Nanobody variants against the toxin YoeB

This site on YoeB poses a problem of mixed chemistry. Its strands and loops present aliphatic and aromatic side chains among polar and acidic ones, so a binder has to cover nonpolar surface while accommodating groups that are costly to remove from water.

The YoeB sequence: MTRKLVWTEQAWSDYLYWQGQDKKTLKRINKLIEAVLRSPFEGIGKPEPLKENLSGFWSRRIDDTHRLIYAVEDQYLTIIACRYHY

The starting nanobody (VHH): QVQLQESGGGLVQPGGSLRLSCAASGFHFSWFNMYWVRQAPEKGLEWVSTIRFVGGETYYKDSVKGRFTVSRDNAKNTLYLQMNSLKPEDAAQYYCAKGKAGQGGSLKSLENIDYRGQGTQVTVSS

Here is the predicted structure of the unmutated complex.
Amino acid sequence: MTRKLVWTEQAWSDYLYWQGQDKKTLKRINKLIEAVLRSPFEGIGKPEPLKENLSGFWSRRIDDTHRLIYAVEDQYLTIIACRYHY
Amino acid sequence: QVQLQESGGGLVQPGGSLRLSCAASGFHFSWFNMYWVRQAPEKGLEWVSTIRFVGGETYYKDSVKGRFTVSRDNAKNTLYLQMNSLKPEDAAQYYCAKGKAGQGGSLKSLENIDYRGQGTQVTVSS
Repeated sequence: MTRKLVWTEQAWSDYLYWQGQDKKTLKRINKLIEAVLRSPFEGIGKPEPLKENLSGFWSRRIDDTHRLIYAVEDQYLTIIACRYHY
Repeated sequence: QVQLQESGGGLVQPGGSLRLSCAASGFHFSWFNMYWVRQAPEKGLEWVSTIRFVGGETYYKDSVKGRFTVSRDNAKNTLYLQMNSLKPEDAAQYYCAKGKAGQGGSLKSLENIDYRGQGTQVTVSS
């Protein structure tokens, strides 16, 4: 099964920020996205479901400050944000 | 806390048009699929339309397809429903609704809705 990878405008802007600022963080994000596509709910980055008003989204740790936020649907895997801690 | 405030309902003749609006606050509007649902007297809640949060893909109940157009303005946190060629069977309380993040299920159902507003009344009379 292969979900389509989808980016929000916010997520793409975050990604471009890292491309211009910190290539180590960009490589970490790339590894996280590959892992999410293979296995959305387990693997590197301490995947955890978000709660309350963000219920249905998942989070993986980029570092102490930043998170990869994503949504898993039947046909789509959407990167919501990859900068800041939400 | 999630707030959804619908407006734009009213009384129209058959064949008439209305434009509904829904002002959203208390959540990241651009992160969620948004829905229009409706409820006629003595009937259950009925899915009408969905617009995805990314790409602007839209989905419609068959009976309204071609007559209704859902749209959103993420900069204004506002959801819209343009209703044309209204029929008596379209009369209902119309609700704006917020979806859950992708947990599976259909975009053409009530399954993924977690909040709705108080609604706005649409009345179609001859």

Every structure here, and every gain, loss or neutral effect, is a computational estimate rather than a measurement. Numbering runs sequentially along each chain and follows no antibody scheme. All edits are in the binder, and each candidate is built from and compared with the template, the best design so far.

Phe32Ser, in CDR1, is predicted to destabilize the complex. The phenylalanine rests against target Phe57, while the serine candidate cannot be placed reliably. Loss of that aromatic pairing is a plausible cause.

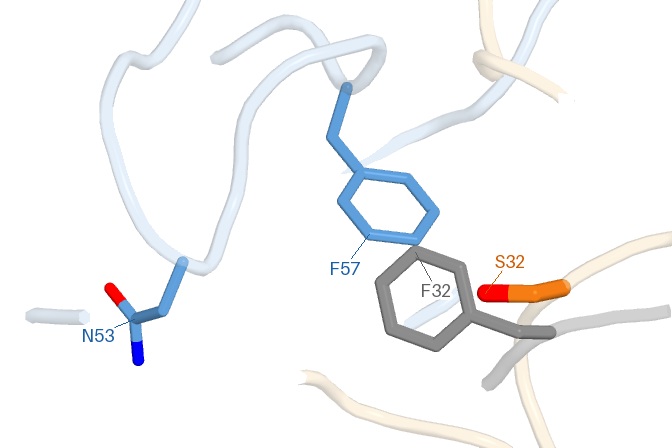
Phe32Ser near target Asn53 and Phe57, with the old side chain gray, the new one orange and target residues blue. Throughout, dashed lines are the polar contacts of just the one model drawn; some don't hold up in repeat predictions, and the text doesn't count them.

His28Tyr, also in CDR1, is computed to be favorable and becomes the template. Histidine lies against target Tyr86; tyrosine keeps that contact and also reaches target Leu54. The larger ring probably covers more of this nonpolar loop surface.

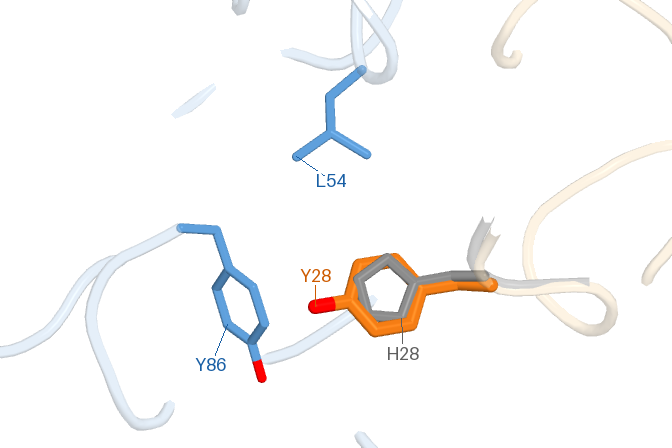
His28Tyr with target Leu54 and Tyr86.

In CDR2, Arg52Phe is predicted to be damaging. Arginine forms a salt bridge with target Glu73 and leans on target Tyr76, whereas phenylalanine finds no lasting partner. A neutral ring cannot replace the charge pairing, which likely explains the loss.

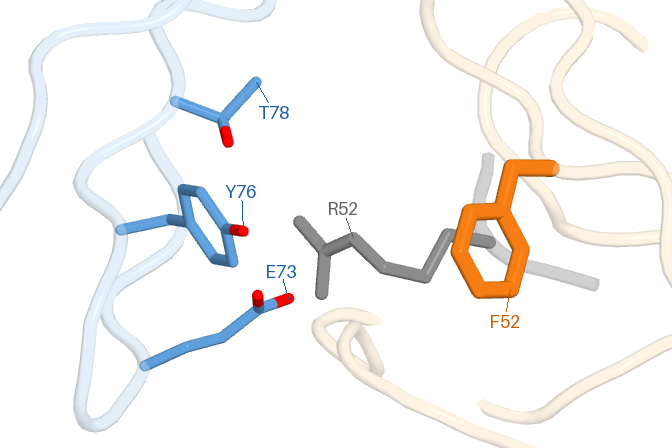
Arg52Phe with target Glu73, Tyr76 and Thr78.

The CDR2 edit Val54Asp is computed to be strongly unfavorable. Valine sits on target Val6 and Thr8, and with aspartate the model settles on no dependable binding geometry. A carboxylate would presumably shed water here without finding a compensating charge.

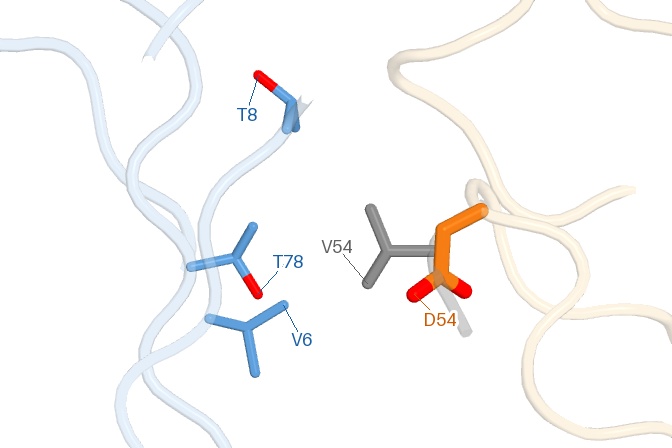
Val54Asp laid onto the template's pose, with target Val6, Thr8 and Thr78.

Trp31Val, in CDR1, is predicted to destabilize the complex greatly. Tryptophan hydrogen-bonds to Gln10 in a target helix and nestles among target Gln10, Leu54, Phe57, Ile69, Ile80 and Tyr86. The candidate's placement is uncertain, but valine seems far too small to span this surface, and its side chain cannot form the hydrogen bond.

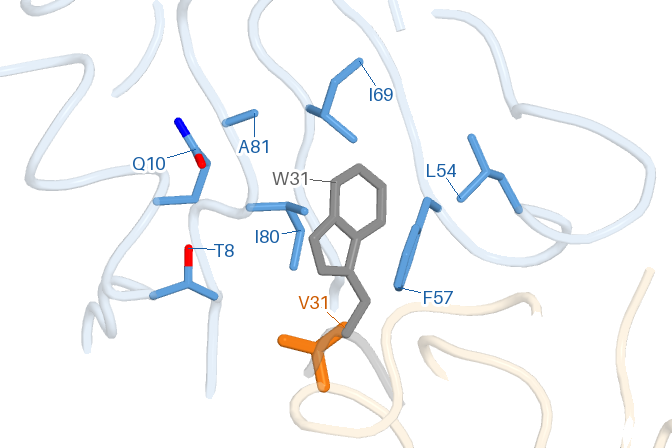
Trp31Val with target Thr8, Gln10, Leu54, Phe57, Ile69, Ile80 and Ala81.

In CDR3, Gly102Arg is computed to be unfavorable. Glycine makes a main-chain hydrogen bond to the backbone of target Val72; arginine loses it and only grazes target Gly56 and Val72. Glycine may permit a close approach or backbone shape that arginine hinders.

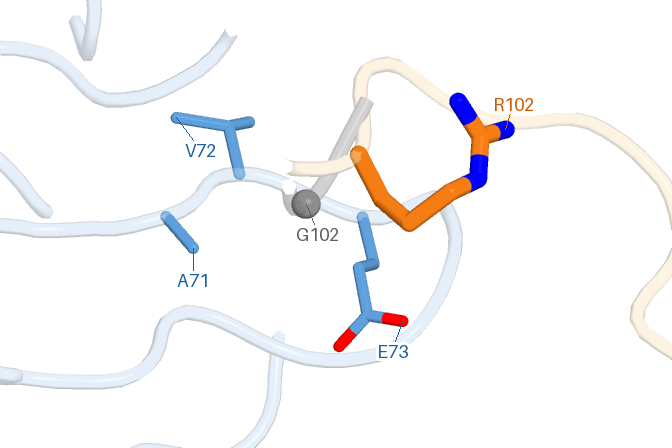
Gly102Arg with target Ala71, Val72 and Glu73.

Tyr28His in CDR1 and Gln103Gly in CDR3 are together predicted to be severely damaging. In the template, Tyr28 contacts target Leu54 and Tyr86, and Gln103 brushes target Gly56, Trp58, Val72 and Glu73. The candidate yields no trustworthy arrangement. Histidine has already ranked below tyrosine, but the larger drop suggests that the glycine adds a cost, perhaps by loosening the loop.

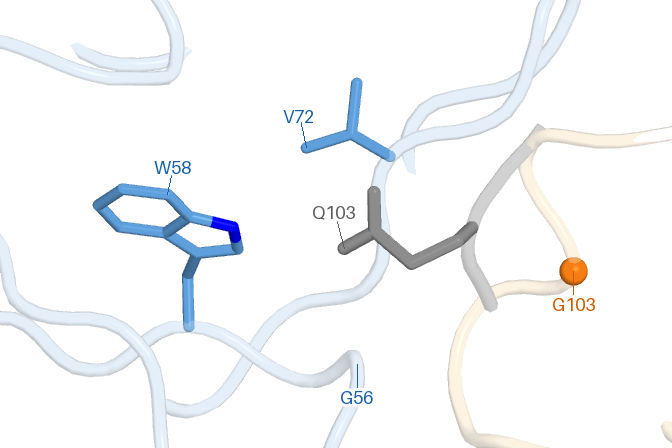
Gln103Gly with target Gly56, Trp58 and Val72.

Phe32Gln, in CDR1, is predicted to destabilize the complex. Glutamine still meets target Phe57, and new hydrogen bonds join binder Asn33 to target Glu73, the backbones of binder Gly102 and target Gly56, and the binder Gly105 backbone to target Asp74. However, binder Tyr28 leaves target Tyr86, and binder Trp31 loses both its hydrogen bond and its packing with target Gln10. The polar gains apparently do not repay the disturbance to CDR1.

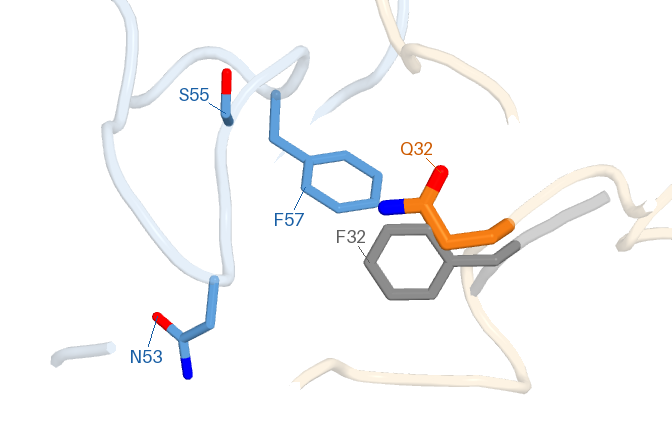
Phe32Gln with target Asn53, Ser55 and Phe57.

At the neighboring CDR1 position, Asn33Asp is predicted to be advantageous and is carried forward. Asparagine has only a glancing contact with target Glu73, and aspartate has no persistent target contact. The contacts do not explain this gain.

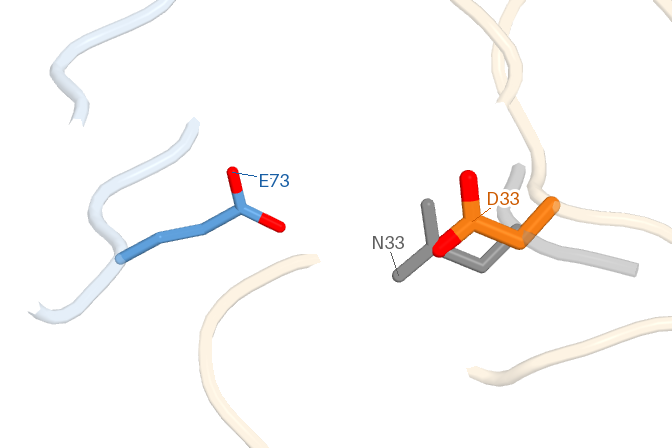
Asn33Asp with target Glu73.

Tyr28Asn is computed to be unfavorable. Tyrosine spans target Leu54 and Tyr86, while asparagine scarcely reaches the leucine. As with histidine, a smaller, more polar side chain seems to cover this patch less well.

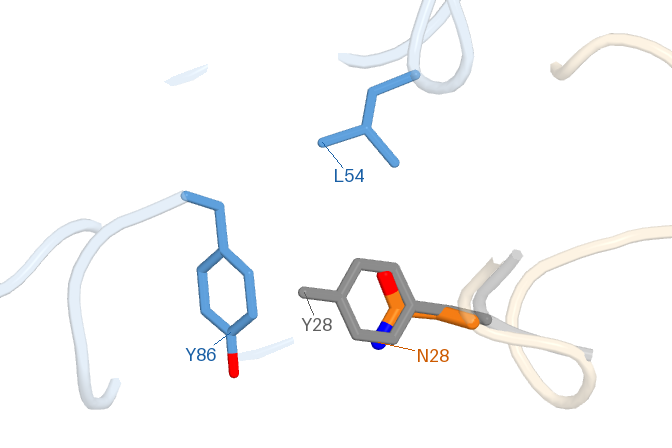
Tyr28Asn with target Leu54 and Tyr86.

Val54Tyr is predicted to destabilize the complex sharply. Valine's contacts with target Val6 and Thr8 vanish, tyrosine establishes no stable replacement, and binder Phe53 parts from target Ile80. Taken with the aspartate result, this suggests a position suited to a compact nonpolar group.

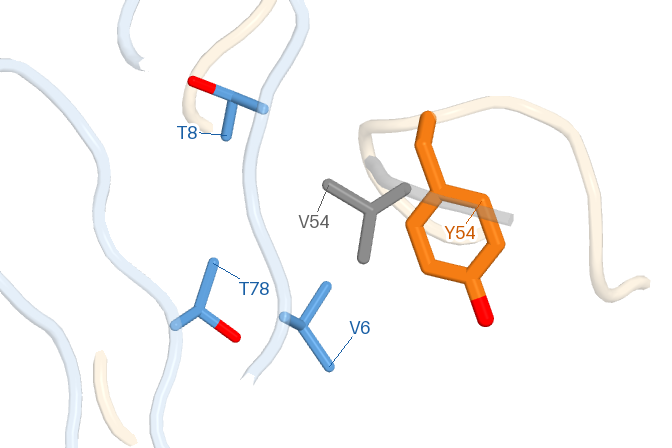
Val54Tyr with target Val6, Thr8 and Thr78.

Also in CDR2, Phe53Thr is computed to be highly unfavorable. The ring lies across target Thr8, Thr78 and Ile80, whereas threonine keeps just a faint contact with target Thr8. The short side chain probably leaves this strand surface uncovered.

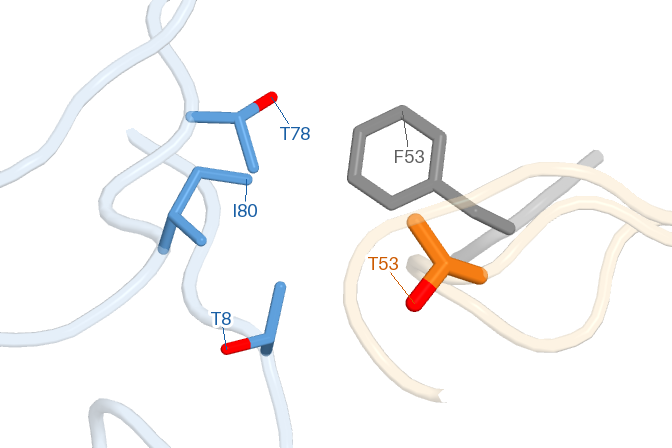
Phe53Thr with target Thr8, Thr78 and Ile80.

Gly104Arg, in CDR3, is predicted to be tolerated, with little change, and the template stays. Glycine has no consistent target partner, and arginine merely skims target Asp74. The opposite charges form no salt bridge, which may be why nothing is gained.

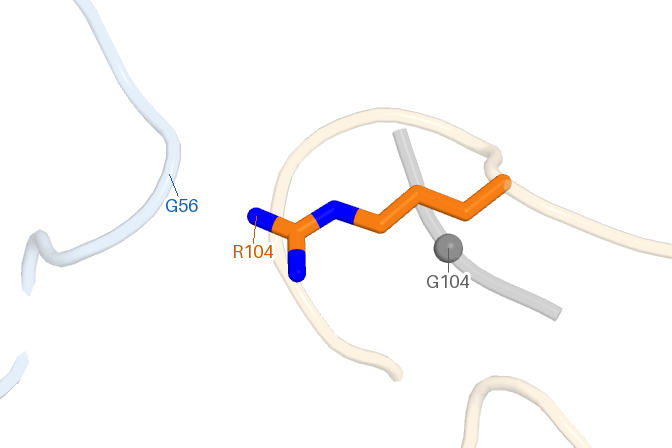
Gly104Arg with target Gly56.

The paired CDR3 edits Leu110Thr and Glu111Arg are computed to be about neutral and are not kept. Neither position engages the target steadily before or after, consistent with the lack of effect despite a charge reversal.

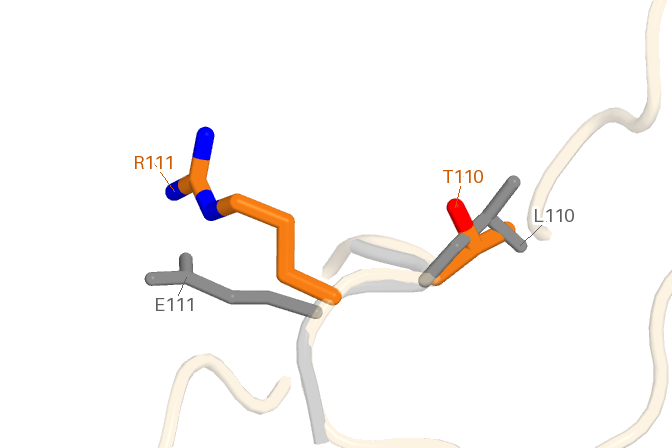
Leu110Thr and Glu111Arg, with no target residue close enough to be drawn.

Gly55Leu in CDR2 and Ser106Gly in CDR3 are jointly predicted to stabilize the complex, and both enter the template. Leucine settles against target Val6 and Tyr76, where glycine has no regular contact, while binder position 106 stays unengaged. Binder Val54 trades target Thr8 for Tyr76, and binder Glu57 gains a hydrogen bond to that same tyrosine. Better coverage of the strands is a reasonable explanation, though neither edit is tested alone.

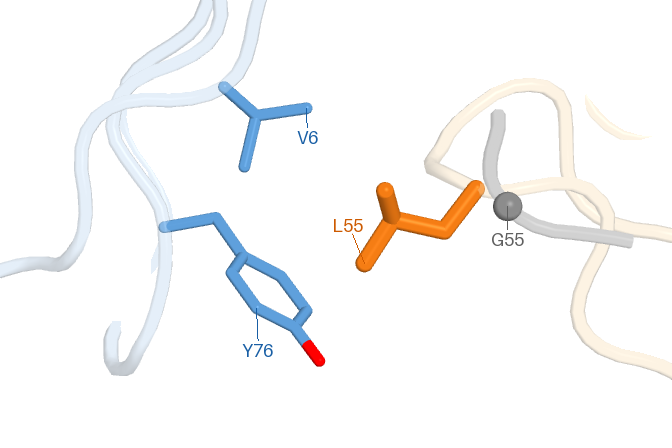
Gly55Leu with target Val6 and Tyr76.

Arg52Lys is predicted to be damaging. Lysine preserves the salt bridge to target Glu73, but binder Asp33 now lies close to that like-charged glutamate. Binder Phe32 also loses contact with target Leu54, as does binder Val54 with target Tyr76. Since phenylalanine and lysine both fall short, arginine's reach and broad guanidinium group may matter along with its charge.

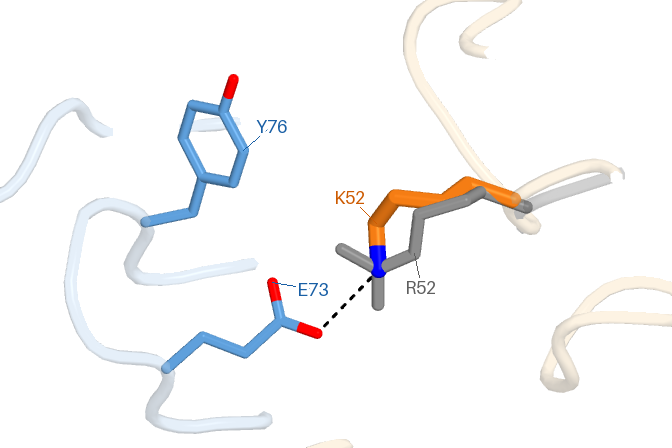
Arg52Lys with target Glu73 and Tyr76.

The best design of the series carries His28Tyr, Asn33Asp, Gly55Leu and Ser106Gly. It is computed to be far more favorable than the start, and its interface is modelled with confidence.

Its sequence: QVQLQESGGGLVQPGGSLRLSCAASGFYFSWFDMYWVRQAPEKGLEWVSTIRFVLGETYYKDSVKGRFTVSRDNAKNTLYLQMNSLKPEDAAQYYCAKGKAGQGGGLKSLENIDYRGQGTQVTVSS

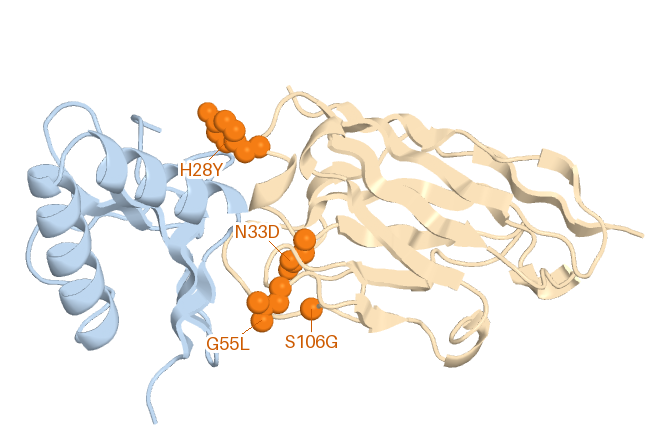
The whole final complex, with YoeB pale blue, the binder pale orange and side chains that differ from the start as orange spheres.

Against YoeB, the predictions favor an aromatic CDR1 over the target's Leu54, Phe57 and Tyr86. Binder Trp31 supplies broad packing and a hydrogen bond to target Gln10, flanked by binder Tyr28 and Phe32. In CDR2 they favor a ring at 53 over target Thr78 and Ile80, a compact nonpolar side chain at 54, and arginine at 52 opposite target Glu73. Leucine at 55, tested only alongside glycine at 106, extends the cover of target Val6 and Tyr76. They also prefer aspartate at binder position 33, for unclear reasons, glycine at 102 and possibly glutamine at 103, while the edits tried at 104, 110 and 111 matter little. They disfavor replacing the binder's interface aromatics with smaller side chains, putting an acid or a bulky ring at 54, and trading established packing for extra polar contacts.